Client: The target is a DUF4325 domain-containing protein: MIMIKVNDHVNQCYSNSDGDVIRVLIADHLGKGQKVSVSFDKIDSISASFVNSAFIDLLEMYTFDTIRQLLGFADSSKSINNLIKKRFSFEVNERSYKKSPKGMMLQPN

The starting nanobody, numbered sequentially, is: QLQLVESGGGLVQAGGSMRLSCAASRNIKYFLVGWHRQAPGKQRELVAKIYGDRTDYADSVKGRFTISRDNTKNTVYLQMNSLKVEDTAVYYCAAALGRYSSAYWGQGTQVTVSS

Computed backbone of the complex, before any changes:
């Protein structure tokens, strides 16, 4: 079990950039088949933008079954847990019905 | 900052093959990378994308185009087989750290398929 303390790597959990930092750390361990626990110790709140970049974007690299098996959370409030759960639930259900992504996922400069 | 440089475009006969390269100025292992194209008078469209080991393709190129990545060279490739005149376009490489992040774009490379 690998522990990632969010506050060791970002000061706040507001932006997509904050989330990207955390996602890269998670993805490195998941690629090795290692279980990861993400700790929200010293983190009061997180945004949907952070959740999308830190956790939801893992679905672009790994199946939900793999993420569910290897990724866990610690020191998280009920509010944080509910936001993460809601975001994964929506993405997994919608992505199951929409197998062929449409349009541009990347924006021009 | 991330810089992307496309290469490998040119003139090719219909039915032929061509490989495009997108060289990145730094490691793009954790980037979402896509190839887009824009034909004259048309909107830019996503052709293929790669993120980790997962790939996806536009319906119009499935079975003919293959996107791949060599992380040791910081390079993403688009192998285009069975080319059609309709594939004529400027091809752009784009990369973002995630789908919610701003993208970096290359300058584009022209692919012209003659009949």
């Amino acid at each position: 079990m690998i522990m990632i303390k969010v506050n060791d790597h970002v000061n706040q959990c507001y932006s997509n950039s904050d989330g990207d930092v955390i996602r890269v750390l998670i993805a490195d361990h998941l690629g090795k088949g290692q279980k990861v626990s993400v700790s929200f110790d010293k983190i009061d709140s997180i945004s949907a933008s952070f959740v999308n970049s830190a956790f939801i974007d893992l679905l672009e690299m790994y199946t939900f079954d793999t993420i569910r098996q290897l990724l866990g959370f610690a020191d998280s409030s009920k509010s944080i847990n509910n936001l993460i759960k809601k975001r994964f639930s929506f993405e997994v259900n919608e992505r199951s019905y929409k197998k062929s992504p449409k349009g541009m996922m990347l924006q021009p400069n | 900052q991330l810089q992307l440089v496309e290469s490998g475009g040119g003139l090719v006969q219909a039915g032929g093959s061509m490989r495009l390269s997108c060289a990145a100025s730094r490691n793009i292992k954790y980037f979402l990378v896509g190839w887009h194209r824009q034909a004259p008078g048309k909107q830019r469209e996503l052709v293929a994308k790669i993120y980790g080991d997962r790939t996806d393709y536009a319906d119009s190129v499935k079975g003919r185009f293959t996107i791949s990545r060599d992380n040791t060279k910081n390079t993403v490739y688009l192998q285009m087989n069975s080319l059609k005149v309709e594939d004529t376009a400027v091809y752009y490489c784009a990369a973002a750290l995630g789908r919610y992040s701003s993208a970096y774009w290359g300058q584009g490379t022209q692919v012209t398929v003659s009949s």

Consultant: All structures here are computer models, and the effects on binding are predicted from them rather than measured.

Client: The binder's Ala103 rests against target Leu106, which Ala96 only grazes. Does Ala96Tyr/Ala103Ser give better predicted affinity than the starting design has?

Consultant: No, poorer predicted affinity. The variant has no reliable binding pose, so its contacts are unknown. Tyrosine may crowd Leu106, or polar serine may suit it less well. The starting design remains the baseline, the best so far, on which each variant is built.

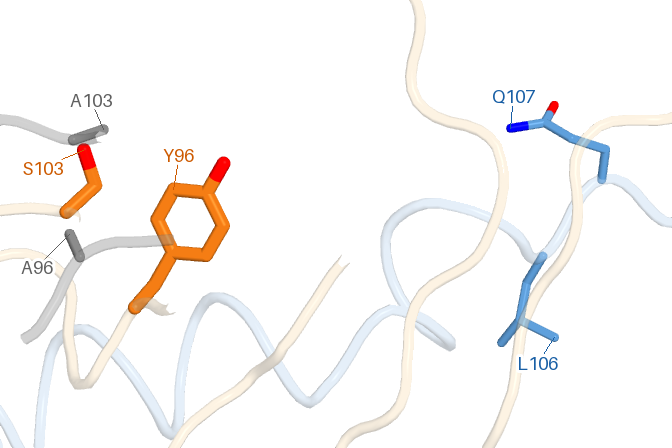
Ala96Tyr/Ala103Ser near target Leu106 and Gln107, with old side chains gray, new ones orange and target residues blue. Dashes in these pictures mark polar contacts in a single prediction; the text counts only contacts that most of the models share.

Client: Binder Lys49 forms a salt bridge with target Glu60, while binder Arg54 hydrogen-bonds to the Leu59 backbone and touches Met61. True or false: Lys49Arg/Arg54Gly weakens predicted binding.

Consultant: True, it is predicted to weaken, and no dependable pose emerges. Arginine keeps the charge at 49 but changes its geometry, while glycine removes a side chain and loosens the backbone. Either could be responsible.

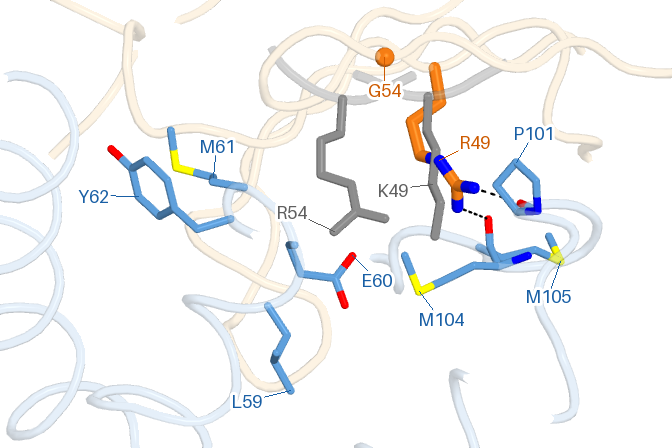
Lys49Arg/Arg54Gly with target Leu59, Glu60 and Met61.

Client: In the binder's CDR3 loop, Leu97 touches target Asp20 and Arg23, Arg99 pairs with Asp57, Glu60 and Glu91, and Tyr100 lies against Asn52 and Asp57. Is Leu97Tyr/Arg99Lys/Tyr100Leu harmful or helpful?

Consultant: Harmful to the modelled complex, whose arrangement becomes uncertain. Lysine is still positive, but may not span several carboxylates as arginine's broad guanidinium group can.

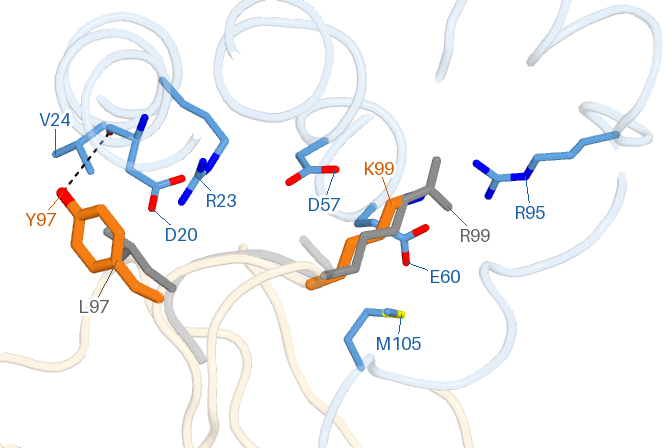
Arg99Lys and Leu97Tyr with target Asp20, Arg23, Asp57 and Glu60.

Client: Arg99Phe/Tyr100Phe replaces the same acid-binding arginine and the tyrosine beside target Asn52. Is that a stronger binder, a weaker binder or no change?

Consultant: A weaker binder in the predictions, with no clear placement. Phenylalanine cannot form salt bridges, which is the likeliest cost, though the tyrosine's hydroxyl goes too.

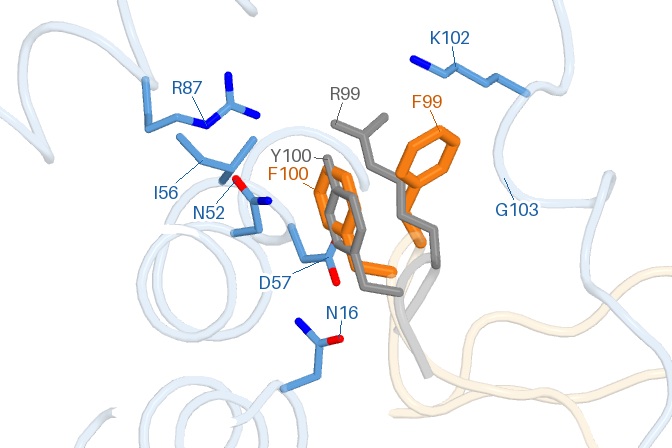
Arg99Phe/Tyr100Phe with target Asn16, Asn52 and Asp57.

Client: Binder Leu32 touches target Leu106. Tyr51 hydrogen-bonds to target Arg23 and leans on Glu60 and Met61, and Gly98 skims Asp20, Arg23 and Asp57. Does Leu32Asp/Tyr51His/Gly98Glu improve on the baseline's affinity?

Consultant: No, computed affinity is poorer and the pose is unresolved. The new acids may be badly placed, one facing a hydrophobic leucine and the other near the target's own acids.

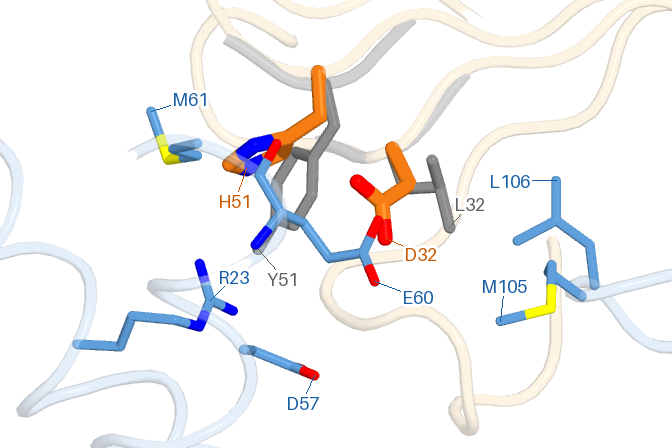
Tyr51His and Leu32Asp, laid onto the baseline pose, with target Arg23, Glu60, Met61 and Leu106.

Client: Binder Tyr51 contacts target Met61, Gly52 brushes it, and Tyr100 meets target Asn52 and Asp57. True or false: Tyr51His/Gly52Arg/Tyr100Ala makes a weaker binder.

Consultant: True, as modelled, and there is no trustworthy pose. Shrinking both tyrosines probably sacrifices packing, and arginine may not fit where glycine sits.

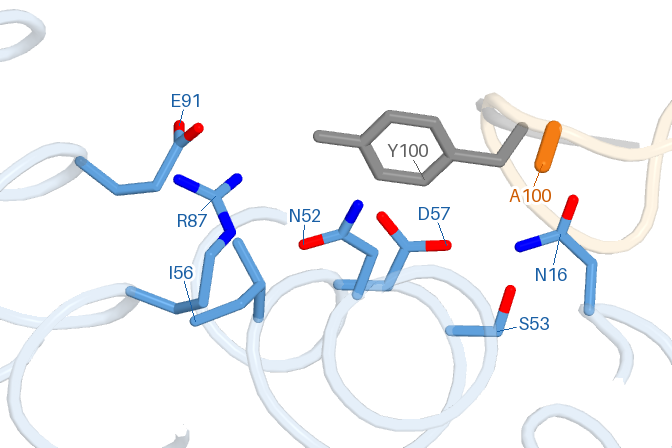
Tyr100Ala, laid onto the baseline pose, with target Asn52 and Asp57.

Client: Arg99Tyr/Tyr100Leu alters the binder pair that contacts target Asp57. Harmful or helpful?

Consultant: Predicted to be harmful, again without a settled pose. Lysine, phenylalanine and tyrosine at 99 all accompany losses, suggesting that the acidic patch prefers arginine, although position 100 changes each time as well.

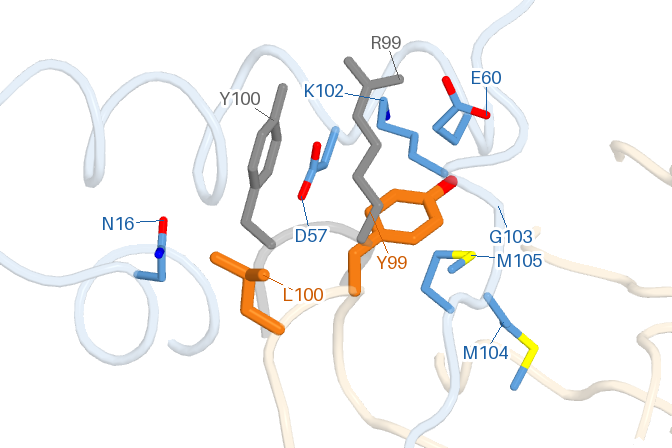
Arg99Tyr/Tyr100Leu with target Asn16, Asp57 and Glu60.

Client: Binder Lys29 has no lasting contact, Lys49 pairs with target Glu60, and Tyr51 meets Arg23, Glu60 and Met61. Where does Lys29Arg/Lys49Tyr/Tyr51Trp belong: stronger, weaker or unchanged?

Consultant: Stronger by prediction, so it becomes the baseline. Trp51 lies against target Asp57, Glu60 and Met61, Tyr49 meets Pro101 and Met105, and Arg29 stays clear. Binder Arg54 trades its Leu59 and Met61 contacts for a salt bridge to Glu60. Tryptophan's larger ring may cover this helical surface well enough to outweigh the lost hydrogen bond to Arg23, but its contribution is not isolated.

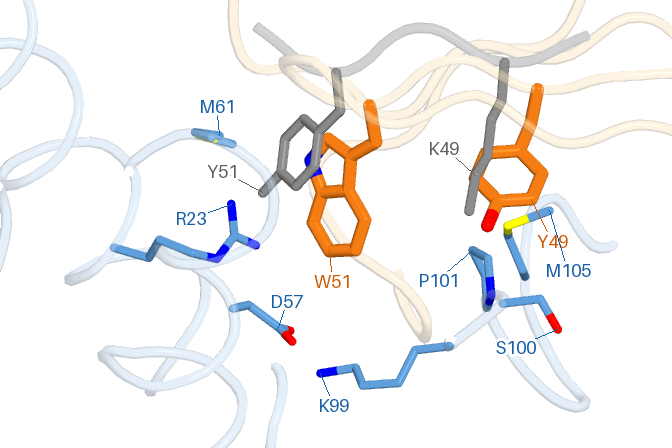
Tyr51Trp and Lys49Tyr with target Asp57, Met61, Pro101 and Met105.

Client: Binder Tyr49 now sits on target Pro101 and Met105, and Ser102 hardly reaches Asn109. Does Tyr49Lys/Ser102Thr give better affinity?

Consultant: Yes, far better predicted affinity, and both substitutions carry forward. Lys49 regains the Glu60 salt bridge and lies along target Pro101 and Met104, while Thr102 has no stable contact. Binder Leu32 and Leu46 also reach Met104, and Asp53 gains a backbone hydrogen bond with Met61, although Arg54 loses its salt bridge and Ser101 its bond to target Asp20. Lysine plausibly suits this spot by offering both a charged tip and a hydrocarbon stem, but threonine could help indirectly.

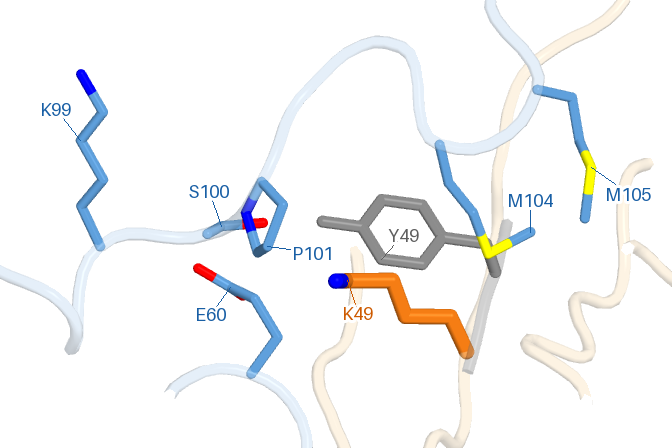
Tyr49Lys with target Glu60, Pro101 and Met104.

Client: Binder Ala95 and Ala96 make only glancing contact with target Met105. Is Ala95Phe/Ala96Leu harmful or helpful?

Consultant: Very harmful in the prediction, leaving no credible pose. Light contact need not mean spare room, and bulk at the base of CDR3 may distort the loop.

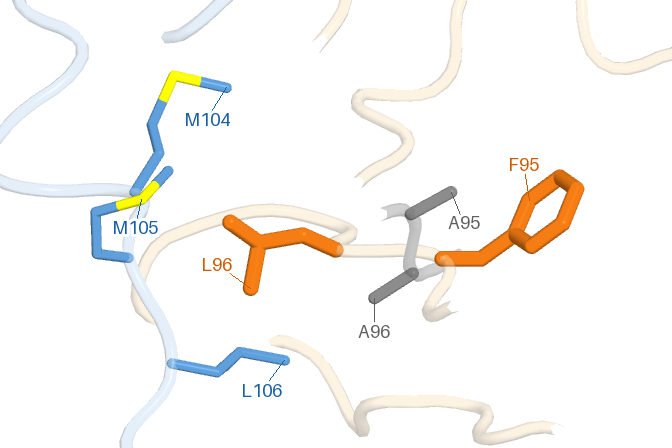
Ala95Phe/Ala96Leu with target Met104, Met105 and Leu106.

Client: Binder Gly34 grazes target Met104 and Met105, Gly98 grazes Asp20 and Arg23, and Arg99 bridges Asp57 and Glu60. Is Gly34Arg/Gly98Glu/Arg99Gly stronger, weaker or unchanged?

Consultant: Much weaker, as computed, with its placement uncertain. Removing Arg99 and adding glutamate next door turns a positive stretch of loop negative, which the target's acids probably repel.

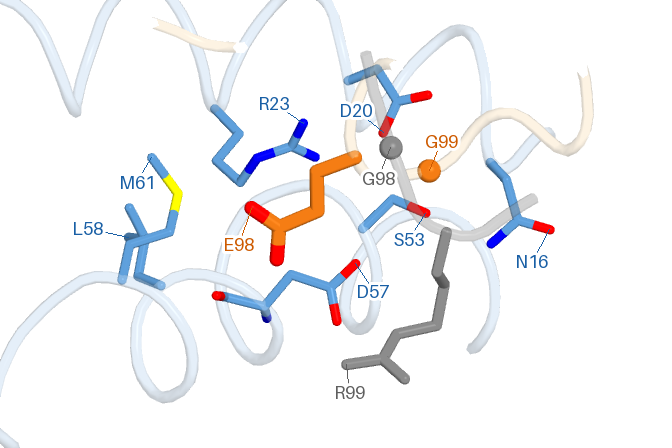
Arg99Gly and Gly98Glu, laid onto the baseline pose, with target Asp20, Arg23 and Asp57.

Client: Binder Tyr30 covers target Val24, Ala27 and Asp28, hydrogen-bonding to the last. Binder Asp53 touches Tyr62 and bonds backbone to backbone with Met61. Does Tyr30Ile/Asp53Phe raise affinity?

Consultant: No, predicted affinity is far poorer. Ile30 retains only Val24, whereas Phe53 keeps the backbone bond and Tyr62 contact and adds target Gly31. That points to the loss of tyrosine's reach and hydroxyl, though a cost from Phe53 cannot be excluded.

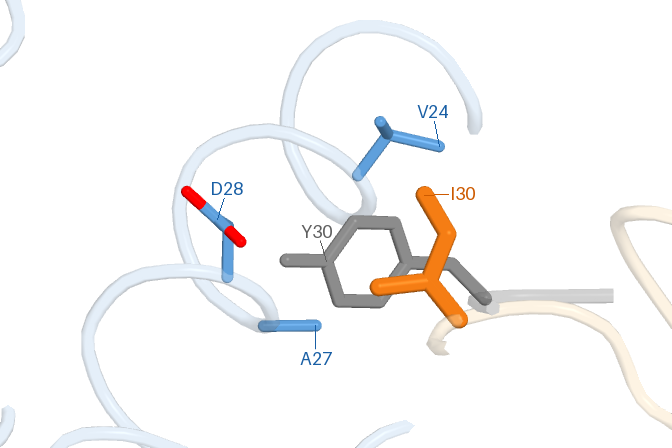
Tyr30Ile with target Val24, Ala27 and Asp28.

Client: In this baseline, binder Arg54 bonds to the target's Leu59 backbone and lies across Glu60, Met61 and Tyr62, while Ala95 skims Met105. True or false: Arg54Tyr/Ala95Leu weakens binding.

Consultant: True, the predicted loss is large, and no pose is convincing. A rigid ring may not reproduce arginine's reach to the backbone, or leucine may crowd the base of CDR3.

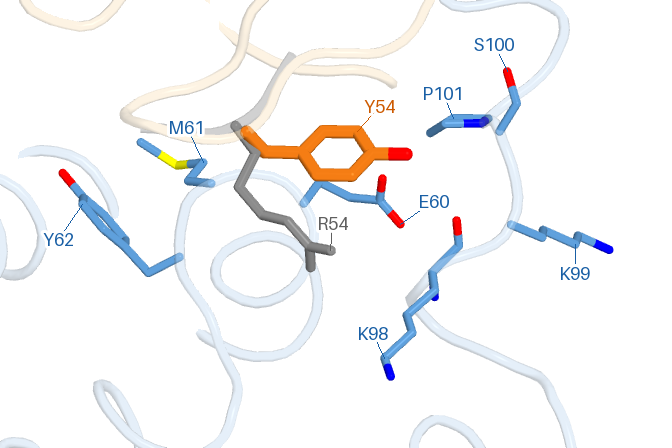
Arg54Tyr, laid onto the baseline pose, with target Glu60, Met61 and Tyr62.

Client: Binder Arg29 makes no steady contact, Trp51 covers target Asp57, Glu60 and Met61, and Ala96 brushes Met105. Does Arg29Lys/Trp51Tyr/Ala96Gly harm or help?

Consultant: It greatly harms the modelled complex, and the pose shifts. Tyr51 recovers its Arg23 hydrogen bond but leaves Asp57, Gly96 grazes Leu106, and Lys29 stays free. Binder Asp53 loses Met61 and Tyr62, although CDR3 gains contacts, including a salt bridge to target Glu91. Tryptophan may hold CDR2 in a better position, though glycine's flexibility could also explain the shift.

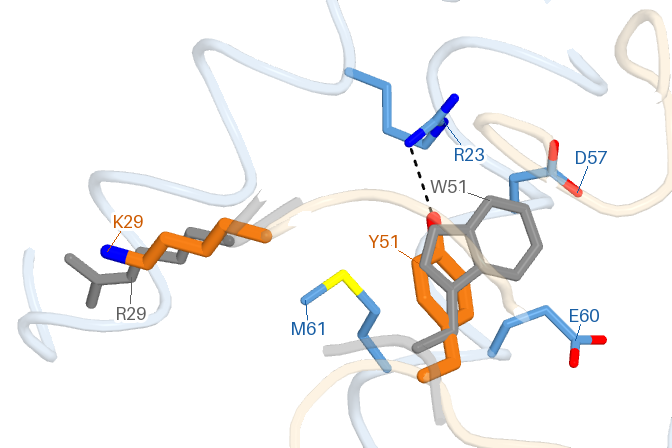
Trp51Tyr and Arg29Lys with target Arg23, Asp57, Glu60 and Met61.

Client: Binder Tyr30 bonds to target Asp28, while Gly52 lightly touches Met61 and Tyr62, and Gly98 skims Asp20 and Arg23. How would you sort Tyr30Trp/Gly52Ile/Gly98Lys: stronger, weaker or no change?

Consultant: Far weaker by prediction, with no reliable pose. Tryptophan lacks tyrosine's hydroxyl, and the glycines may permit tight turns that larger residues disrupt.

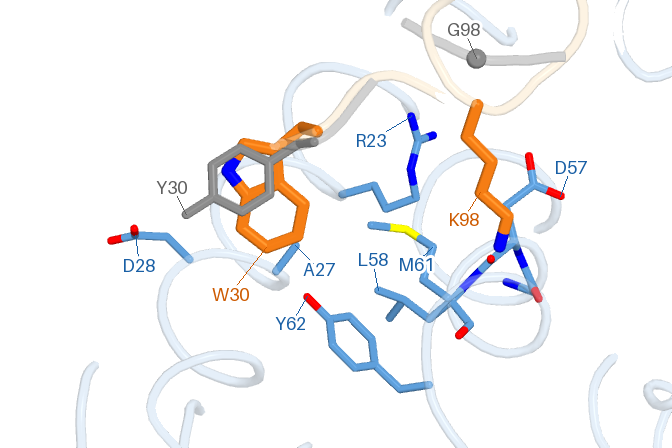
Tyr30Trp and Gly98Lys, laid onto the baseline pose, with target Arg23, Ala27, Asp28 and Asp57.

Client: Binder Phe31 has no regular partner, Gly34 just reaches target Met104 and Met105, and Tyr100 now rests on Asn16. Does Phe31Tyr/Gly34Ile/Tyr100His give better affinity than the baseline?

Consultant: Yes, better predicted affinity, making this the new baseline. Ile34 presses against target Leu106, His100 keeps Asn16, and Tyr31 stays off the target. Binder Ala96 also gains Leu106 and Trp51 gains Met104, while Leu46 loses Met104 and Asp56 loses a hydrogen bond to target Ser100. Better hydrophobic packing around Leu106 is a plausible cause, though the substitutions are not separated.

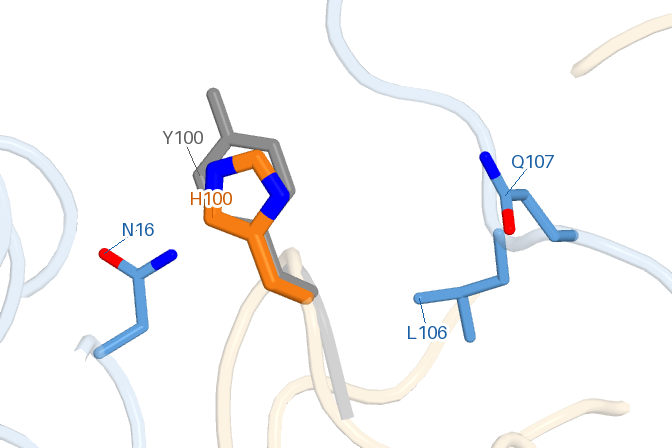
Tyr100His with target Asn16, Leu106 and Gln107.

Client: Binder Tyr30 holds target Val24, Ala27 and Asp28, Leu32 touches Met104 and Leu106, and Lys49 meets Glu60 and Met104. True or false: Tyr30Gln/Leu32Thr/Lys49Arg makes a weaker binder.

Consultant: True, it is expected to be much weaker, and its pose is undetermined. Smaller, more polar residues at 30 and 32 probably give up packing. Arginine at 49 again accompanies a loss, but never appears alone.

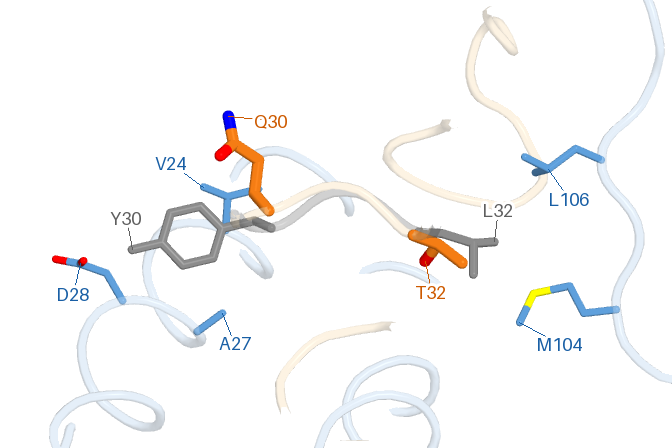
Tyr30Gln and Leu32Thr, laid onto the baseline pose, with target Val24, Asp28, Met104 and Leu106.

Client: Binder Tyr30 has those same partners, Trp51 spans target Arg23, Asp57, Glu60, Met61 and Met104, and Tyr104 has no steady contact. Is Tyr30Asn/Trp51Tyr/Tyr104Leu harmful or helpful?

Consultant: Strongly harmful, as predicted, with no well-defined complex. Shrinking the aromatic residues at 30 and 51 together likely leaves the target's helices poorly covered.

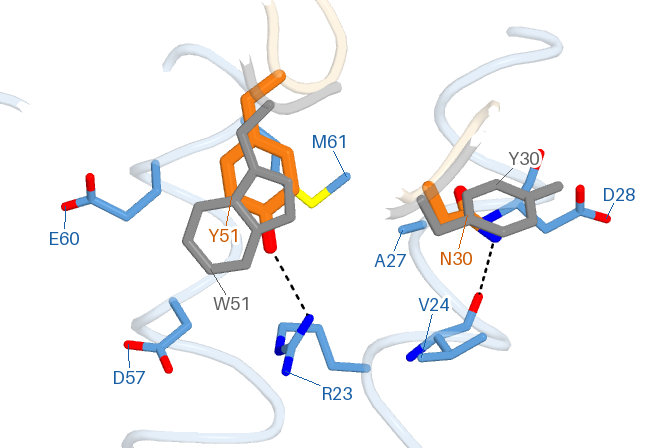
Tyr30Asn and Trp51Tyr with target Arg23, Val24, Asp28, Glu60 and Met61.

Client: Binder Ala96 contacts target Leu106, Gly98 grazes Asp20 and Arg23, and Ser101 hydrogen-bonds to Asp20 in this baseline. Is Ala96Val/Gly98Tyr/Ser101Lys stronger, weaker or unchanged?

Consultant: Far weaker in the predictions, and it cannot be placed with confidence. Lysine could in principle pair with Asp20, but all these substitutions add bulk where the loop probably has little room.

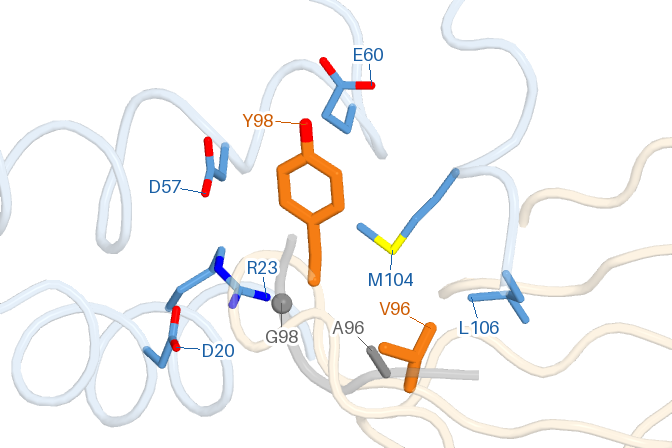
Gly98Tyr and Ala96Val with target Asp20, Arg23 and Leu106.

Client: Which design is best overall?

Consultant: The one carrying Lys29Arg/Phe31Tyr/Gly34Ile/Tyr51Trp/Tyr100His/Ser102Thr. It has a confidently modelled interface and is predicted to bind far better than the start: QLQLVESGGGLVQAGGSMRLSCAASRNIRYYLVIWHRQAPGKQRELVAKIWGDRTDYADSVKGRFTISRDNTKNTVYLQMNSLKVEDTAVYYCAAALGRHSTAYWGQGTQVTVSS

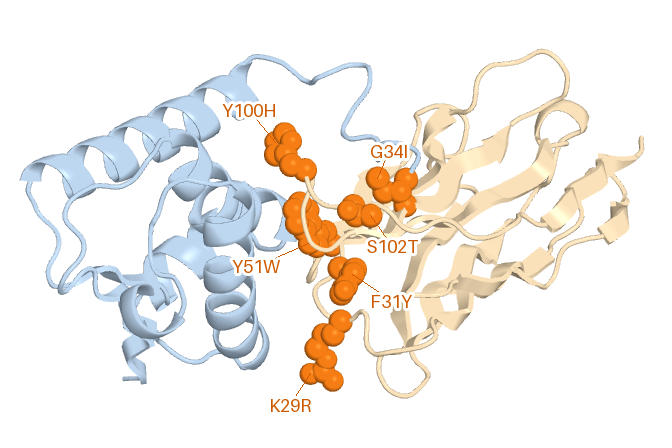
The whole final complex, with the target pale blue, the binder pale orange and side chains that differ from the start as orange spheres.

Client: What does this target want from a binder?

Consultant: The predictions favor aromatic rings against its helices: tyrosine at binder position 30, covering target Val24 and Ala27 and bonding to Asp28, and tryptophan at 51, over Met61 and its neighbors. They favor positive partners for its acids, with binder Lys49 at Glu60 and Arg99 at Asp57 and Glu60. The target loop around Leu106 suits hydrophobic side chains, supplied by binder Leu32, Ile34, Ala96, Ala103 and framework Trp105. Binder Asp53 and Arg54 add hydrogen bonds to the target's backbone, and Ser101 bonds to its Asp20.

The predictions argue against bulk at binder positions 95 and 96, replacing Gly52 or Gly98, putting acids near the target's acids, and giving up Tyr30, Trp51, Arg54 or Arg99. Every variant combines substitutions, so each single-position preference remains an inference.